A nanobody against a Crossiella single-stranded DNA-binding protein

The nanobody covers a patch of strands and neighbouring loops on a single-stranded DNA-binding protein from an unclassified Crossiella. This surface mixes hydrophobic side chains with acidic and basic ones.

Target: MLGDTMITLIGELVADPELRKTSTGTPVCNFTVTSPRRRYDRDAGCWQAALPLILRCTIWRGQAENFVASLREGDRLIVHGRLRPRTFTTSDGASRTALELEIAECGPSLLHSTAVPAPSHVHDEQDIDVDDDTQGHR

Starting nanobody: EVQLQASGGGLVQAGGSLRLSCAASRSKFRLILFGWYRQAPGKQRELVASIVNERRKTYPDSVKGRFAISRDNAENTVYLQMNSLKPEDTAVYYCNTLDENLENFWGQGTQVTVSS

The predicted pose of the binder on its target:
């Protein structure tokens, strides 16, 4: 798609993720990633507090189910996805736009912890693809 | 719309303590971050403390070790414990929150005055 900006962010999951479903039954999870920041101010001779980076993310379908089963508040994770605008109406009726990340890929960071992959439980009926009908059609 | 009510300011002698609180009205969306800022006359507003959760708190060096931020999610309230207060801490203190839609809300300030 023209105008897509892909970014990768490393941060911490702000709250335990919750799985939701759309009206058509599609799994989705909205979550927030934060990355704390500090910088040294040479003119002031001290470290200055910087507001954390905060980014709202959306993850879909089977990956959303895997995400909710795998990650919890405080876990460090790597997210990669498409940055897109989200327009919403504030409580006072104003229209505002914020940036969101539509997740393409994500995973736990191994910088300070270990992880053991487990089989996905969300591929319940995907393996009904018969091997003979996939010959030469891929 | 989230409304923030800050309280706990006042006059205190140097070396003393104050505890600020800021209650947020009920919100449809989860509140992700609370912050305390201060602004002294003739100066820019500066961050004093922020909290996402108990493991993610931020303090500038000027208040680190003296101020402590905490939040009570059940009460939608953020607190700022200010110890070992100095005259340079004199300012109007403001609370702020960011919801999961990334909308910012600000409270009215509360005056903190530290006498020598």
């Amino acid at each position: 798609m023209l105008g897509d900006t892909m970014i990768t962010l490393i941060g911490e999951l702000v709250a335990d993720p919750e799985l939701r479903k759309t009206s058509t039954g599609t799994p989705v999870c909205n979550f927030t990633v934060t990355s704390p920041r500090r910088r040294y101010d040479r003119d002031a001779g001290c470290w200055q507090a910087a507001l954390p980076l905060i980014l709202r993310c959306t993850i879909w379908r089977g990956q959303a189910e895997n995400f909710v089963a795998s990650l919890r508040e405080g876990d460090r994770l790597i997210v990669h996805g498409r940055l897109r605008p989200r327009t919403f109406t504030t409580s006072d009726g104003a229209s505002r736009t914020a940036l969101e990340l539509e997740i393409a890929e994500c995973g736990p960071s191994l910088l300070h912890s270990t992880a053991v992959p487990a089989p996905s439980h969300v591929h319940d009926e995907q393996d009904i693809d018969v091997d003979d009908d996939t010959q030469g059609h891929r | 719309e989230v409304q923030l009510q800050a309280s706990g300011g006042g006059l205190v002698q140097a070396g003393g303590s104050l505890r600020l609180s800021c209650a947020a009205s009920r919100s449809k969306f989860r509140l992700i971050l609370f912050g305390w800022y201060r602004q002294a006359p003739g100066k820019q507003r500066e961050l004093v403390a922020s909290i996402v959760n108990e493991r993610r708190k931020t303090y500038p060096d000027s208040v680190k070790g003296r101020f402590a931020i905490s939040r009570d999610n059940a009460e939608n309230t953020v607190y700022l414990q200010m110890n070992s207060l100095k005259p340079e801490d004199t300012a109007v203190y403001y609370c702020n929150t960011l919801d999961e839609n990334l909308e910012n809300f600000w409270g009215q300030g509360t005056q903190v005055t530290v006498s020598s």

All structures and binding changes here are computed, and none is measured in the lab. Numbering runs sequentially along each chain, without an antibody numbering scheme. Every replacement is in the nanobody, and each mutant is built from and compared with the best design so far.

1. Problem: What does R30→K/N53→E/E103→P, one replacement in each CDR, do to the starting design? Solution: Predicted affinity is much lower, with no reliable pose. R30 originally rests on target A15, and E103 on target T90. Proline may distort CDR3, or E53 may be repelled by target E12 and E73, but the effects cannot be separated.

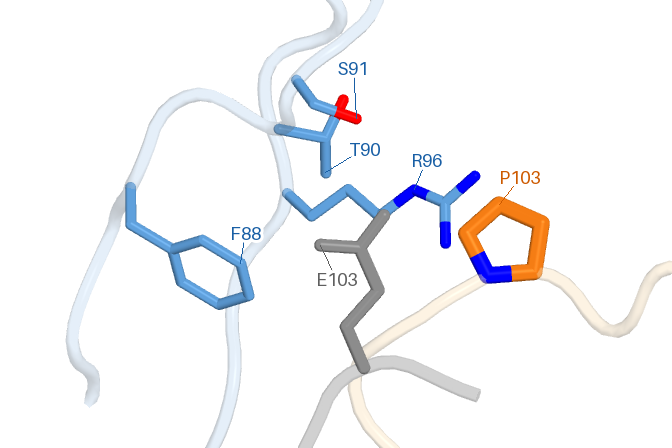
E103→P laid onto the earlier pose near target F88, T90 and S91, with the old side chain gray, the new one orange and target residues blue. Each close-up shows one of several predicted models, with close polar atoms joined by dashes; the text goes by what most predictions agree on, which may be fewer bonds.

2. Problem: How does R30→Y/I32→G/R56→K fare? Solution: Predicted affinity is lower, and the pose is uncertain. Glycine removes the CDR1 side chain that lies against target V14, T32 and I54, a plausible cost. Lysine keeps the charge of binder R56, but may not reproduce its salt bridge to target E12.

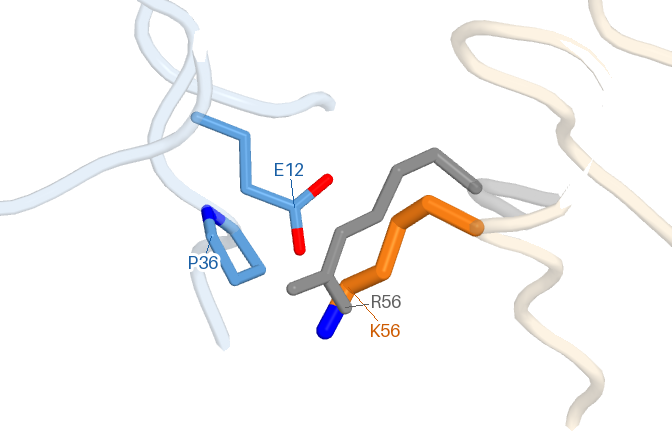
R56→K with target E12 and P36.

3. Problem: What about R55→Y alone, in CDR2? Solution: Predicted affinity is higher, and this becomes the best design so far. Arginine only grazes target E73 and G74, whereas tyrosine lies against both, probably because a flat ring suits the exposed backbone at a glycine. Binder N53 also gains a hydrogen bond to the backbone of target V14, and E100 trades its backbone hydrogen bond with target R56 for a salt bridge.

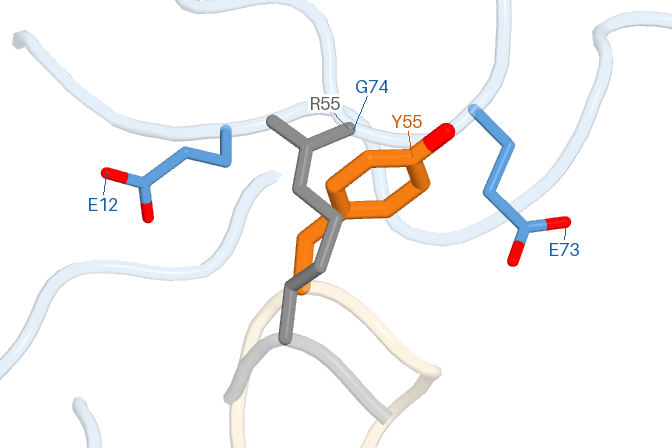
R55→Y with target E12, E73 and G74.

4. Problem: With Y55 in place, what follows from S50→T/E54→S/R56→N, all in CDR2? Solution: The mutant has higher predicted affinity, and all three replacements are kept. N56 exchanges the salt bridge to target E12 for a hydrogen bond, and touches target T34 instead of P36. T50 only brushes the target and S54 makes no steady contact, while framework L47 and P60 gain contacts around target Q48 and A49. Shorter side chains may let the nanobody settle closer, though the credit is shared.

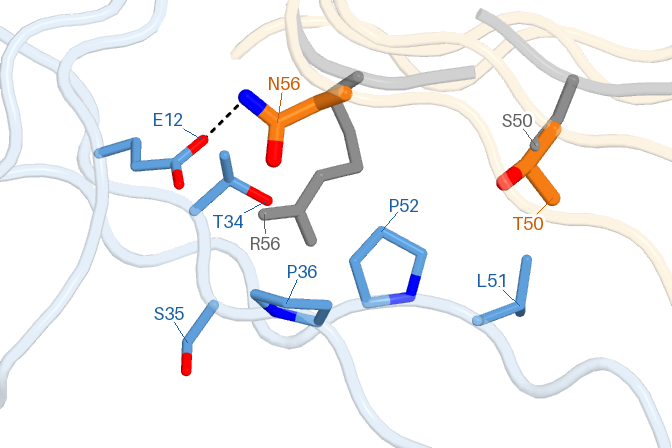
R56→N and S50→T with target E12, T34, P36, L51 and P52.

5. Problem: Where does I32→H/N53→M/N56→D lead? Solution: To much lower predicted affinity and no dependable pose. Histidine brings polarity to the contact with target V14 and I54, and methionine cannot make N53's side-chain hydrogen bond. Aspartate puts a negative charge beside target E12. Any of these could contribute.

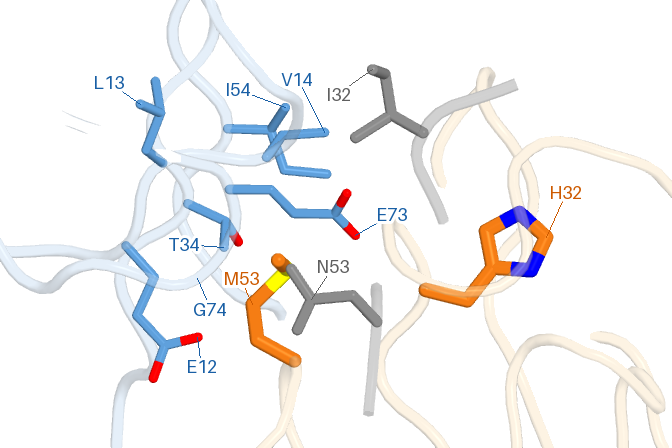
N53→M and I32→H with target E12, V14, T34, I54 and E73.

6. Problem: Does F29→I in CDR1 make a difference? Solution: Predicted affinity is about the same, so F29 stays. Neither side chain touches the target consistently, which likely explains the indifference.

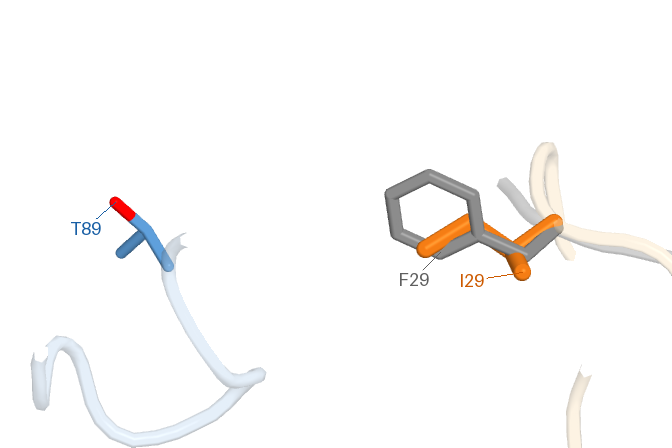
F29→I with target T89.

7. Problem: How does CDR2 respond to Y55→M/N56→S/T58→W? Solution: Predicted affinity is far lower, and the nanobody cannot be placed confidently. The ring against target E73 and G74 is gone, and serine may be too short to reach target E12. Tryptophan could also crowd target A49 and A50, which T58 only skims.

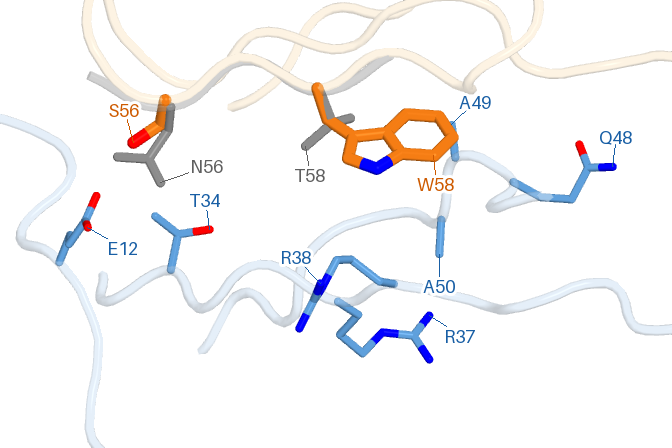
T58→W and N56→S laid onto the earlier pose near target E12, T34, Q48, A49 and A50.

8. Problem: What happens with Y55→S on its own? Solution: Predicted affinity is much lower. Serine makes only glancing contact with target E12 and G74, and binder N56 loses target T34. T58 gains a contact with target A49, but the tyrosine ring apparently matters more.

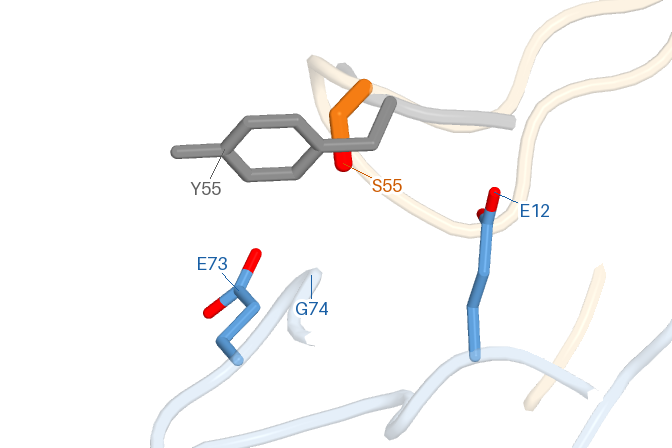
Y55→S with target E12, E73 and G74.

9. Problem: What is the effect of L33→M/Y55→W/T58→S? Solution: This mutant has lower predicted affinity. M33 adds target L51 to its contacts with P52 and I54, while S58 stays peripheral. W55 lies on target E12 and G74 rather than E73 and G74, N53 loses its hydrogen bond, and N56 leaves target T34. The larger ring may displace CDR2.

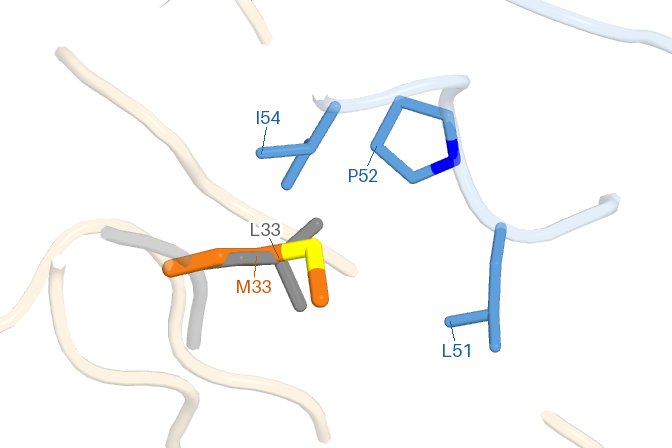
L33→M with target L51, P52 and I54.

10. Problem: How about F29→P/Y55→T/L98→I? Solution: Predicted affinity comes out lower. In CDR3, I98 sits more firmly on target I54, and P29 stays clear of the interface. T55, however, gives up target E73 and G74, and both N53 and N56 lose contacts. The missing tyrosine is a likely cause, though it is not isolated here.

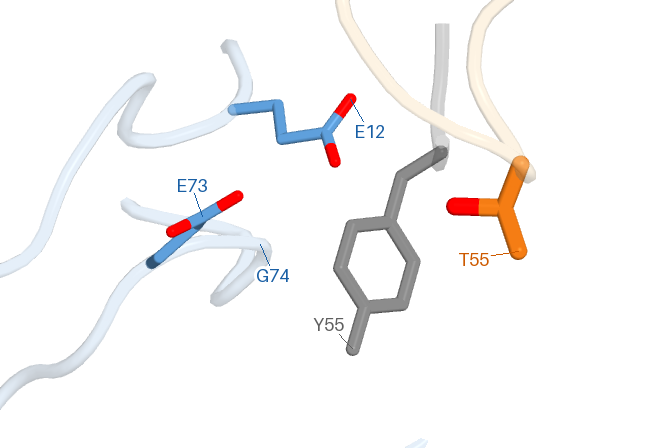
Y55→T with target E12, E73 and G74.

11. Problem: What comes of F29→L/L33→I/L98→Q? Solution: Much lower predicted affinity, which the contacts do little to explain. I33 still meets target P52 and I54, Q98 grazes target I54 as leucine does, and L29 makes no steady contact. Framework contacts with target Q48 through A50 are lost, perhaps reflecting a shifted pose.

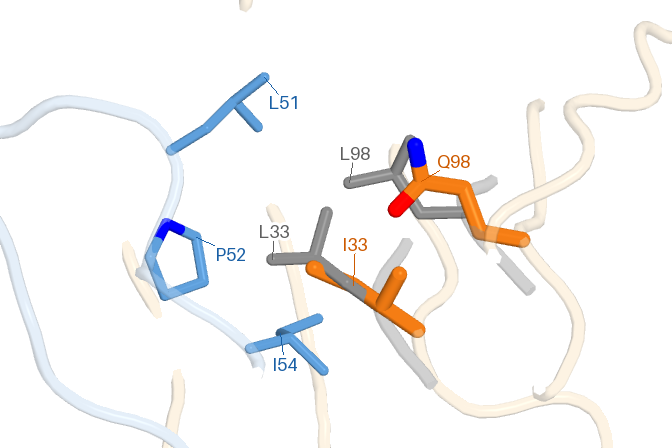
L33→I and L98→Q with target L51, P52 and I54.

12. Problem: What does L33→F/N53→G/L102→M do across the three CDRs? Solution: Predicted affinity is much higher, and this is now the best design so far. F33 spans target L51, P52 and I54, and M102 extends from target I54 to R56 and F88. G53 gives up the hydrogen bond to target V14, but binder V52 gains target P52, and R30 forms a salt bridge with target E18. Fuller coverage of the hydrophobic patch plausibly outweighs a few lost contacts, although no replacement is tested alone.

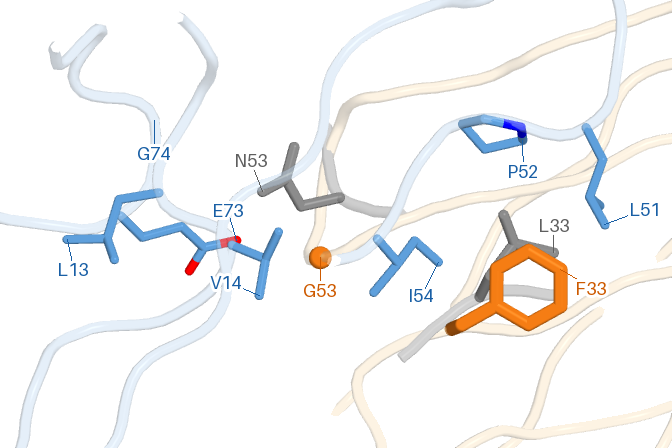
L33→F and N53→G with target V14, L51, P52, I54 and E73.

13. Problem: Does L31→I/E100→D/N104→E change the picture? Solution: Predicted affinity is essentially unchanged, and the replacements are not kept. Positions 31 and 104 make no steady contact before or after. D100 retains the hydrogen bond to target R56, presumably because it uses the binder's backbone.

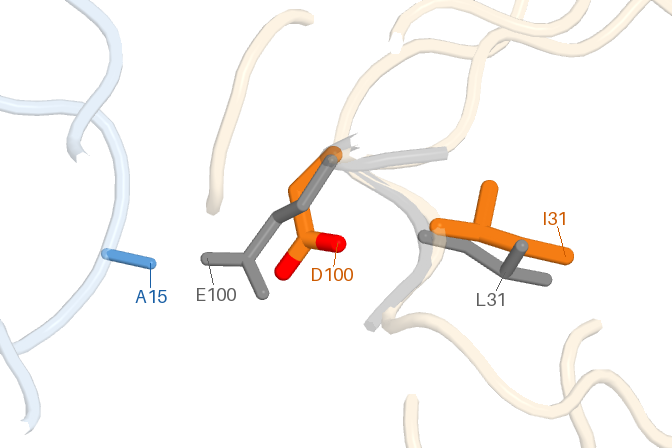
E100→D and L31→I with target A15.

14. Problem: What results from F33→L/S54→E/N101→L? Solution: Predicted affinity is far lower. L33 reaches only target I54, leaving L51 and P52. In the best design so far, S54 hydrogen-bonds to target E73, and glutamate substitutes a nearby like charge. L101 keeps the backbone hydrogen bond to target R86 but loses the side-chain one. All three could hurt.

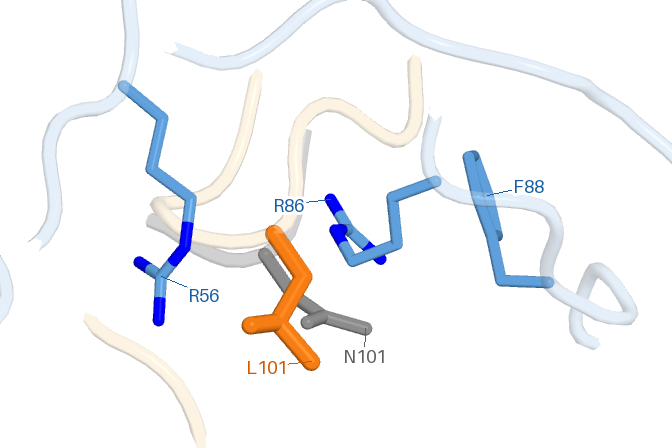
N101→L with target R56, R86 and F88.

15. Problem: What does E103→W alone do in CDR3? Solution: Predicted affinity is much lower. Glutamate touches target T90 and hydrogen-bonds to both the backbone and side chain of target S91. Tryptophan lies on target F88 and T90 but loses those bonds, suggesting that this loop needs an acceptor more than extra hydrophobic surface.

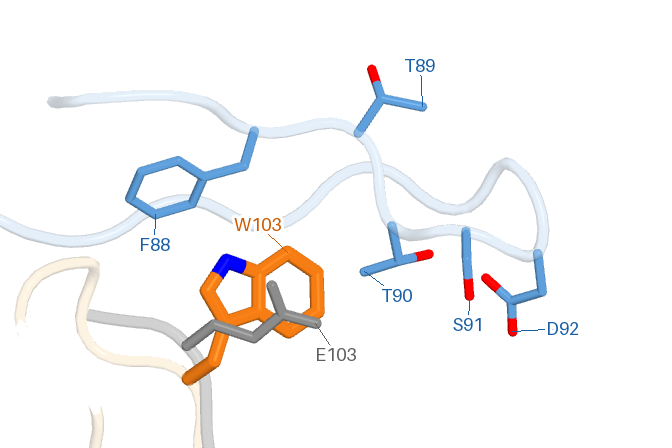
E103→W with target F88, T90, S91 and D92.

16. Problem: How does Y55→H/N56→R/D99→L compare? Solution: Its predicted affinity is far lower, even though binder R56 restores the salt bridge to target E12. H55 only brushes target E73, as Y55 now does, and L99 skims target T90 and R96. N101 loses its side-chain bond to target R86, and E103 sits less closely on target S91, so removing D99 may unsettle CDR3.

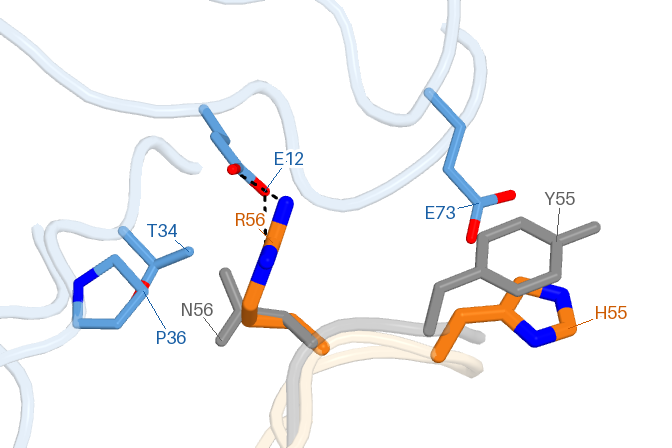
N56→R and Y55→H with target E12, T34, P36 and E73.

17. Problem: What happens with T50→F/V52→F/F105→N? Solution: Predicted affinity is much lower, with no trustworthy pose. Binder V52 already nestles among target V14, T34, P52 and I54, so new rings here and at position 50 probably overfill the space. F105 has only slight contact with target S91, and the effect of replacing it is unclear.

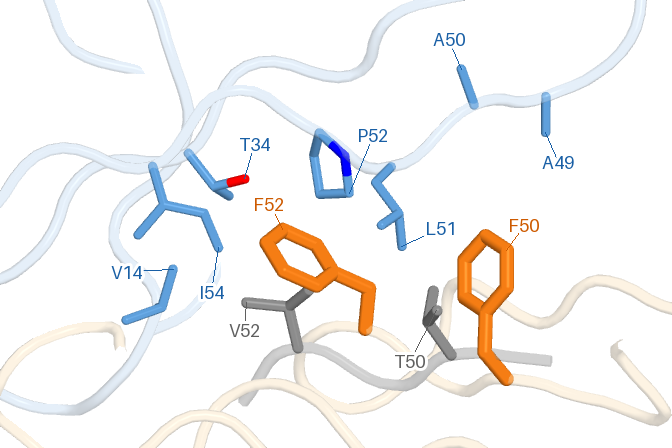
V52→F and T50→F with target V14, T34, L51, P52 and I54.

The best design overall is mutant 12, carrying L33→F/S50→T/N53→G/E54→S/R55→Y/R56→N/L102→M. Its predicted affinity is much higher than that of the start, and its interface is modelled with confidence.

Final nanobody: EVQLQASGGGLVQAGGSLRLSCAASRSKFRLIFFGWYRQAPGKQRELVATIVGSYNKTYPDSVKGRFAISRDNAENTVYLQMNSLKPEDTAVYYCNTLDENMENFWGQGTQVTVSS

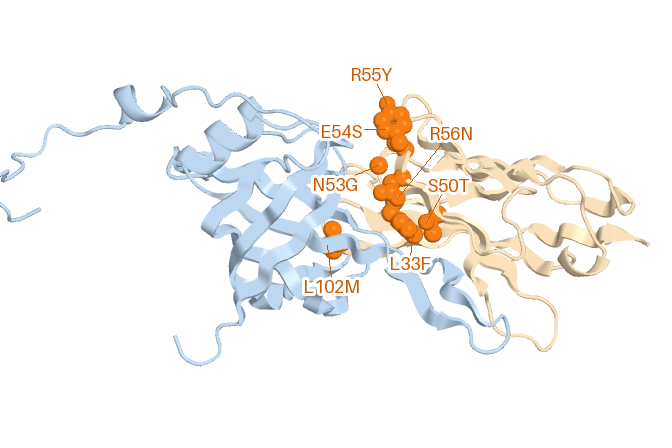
The final complex, with the target pale blue, the nanobody pale orange and side chains that differ from the start as orange spheres.

What does this target want? The predictions favor well-fitted hydrophobic side chains over target V14, L51, P52, I54 and F88. Binder I32, F33, L47, V52, L98 and M102 supply them, with a ring at 33, a flexible chain at 102 and a compact side chain at 52.

Around that core, they favor polar partners: binder R30 for target E18, S54 for target E73, N56 for target E12, N101 for target R86 and E103 for target S91. Tyrosine is preferred at binder position 55, although its contact is light in the final model. The clearest things to avoid are serine at 55 and tryptophan at 103, each tested alone. Combined replacements also argue against acidic side chains facing target E12 or E73, and against bulky rings at binder positions 50, 52 and 58.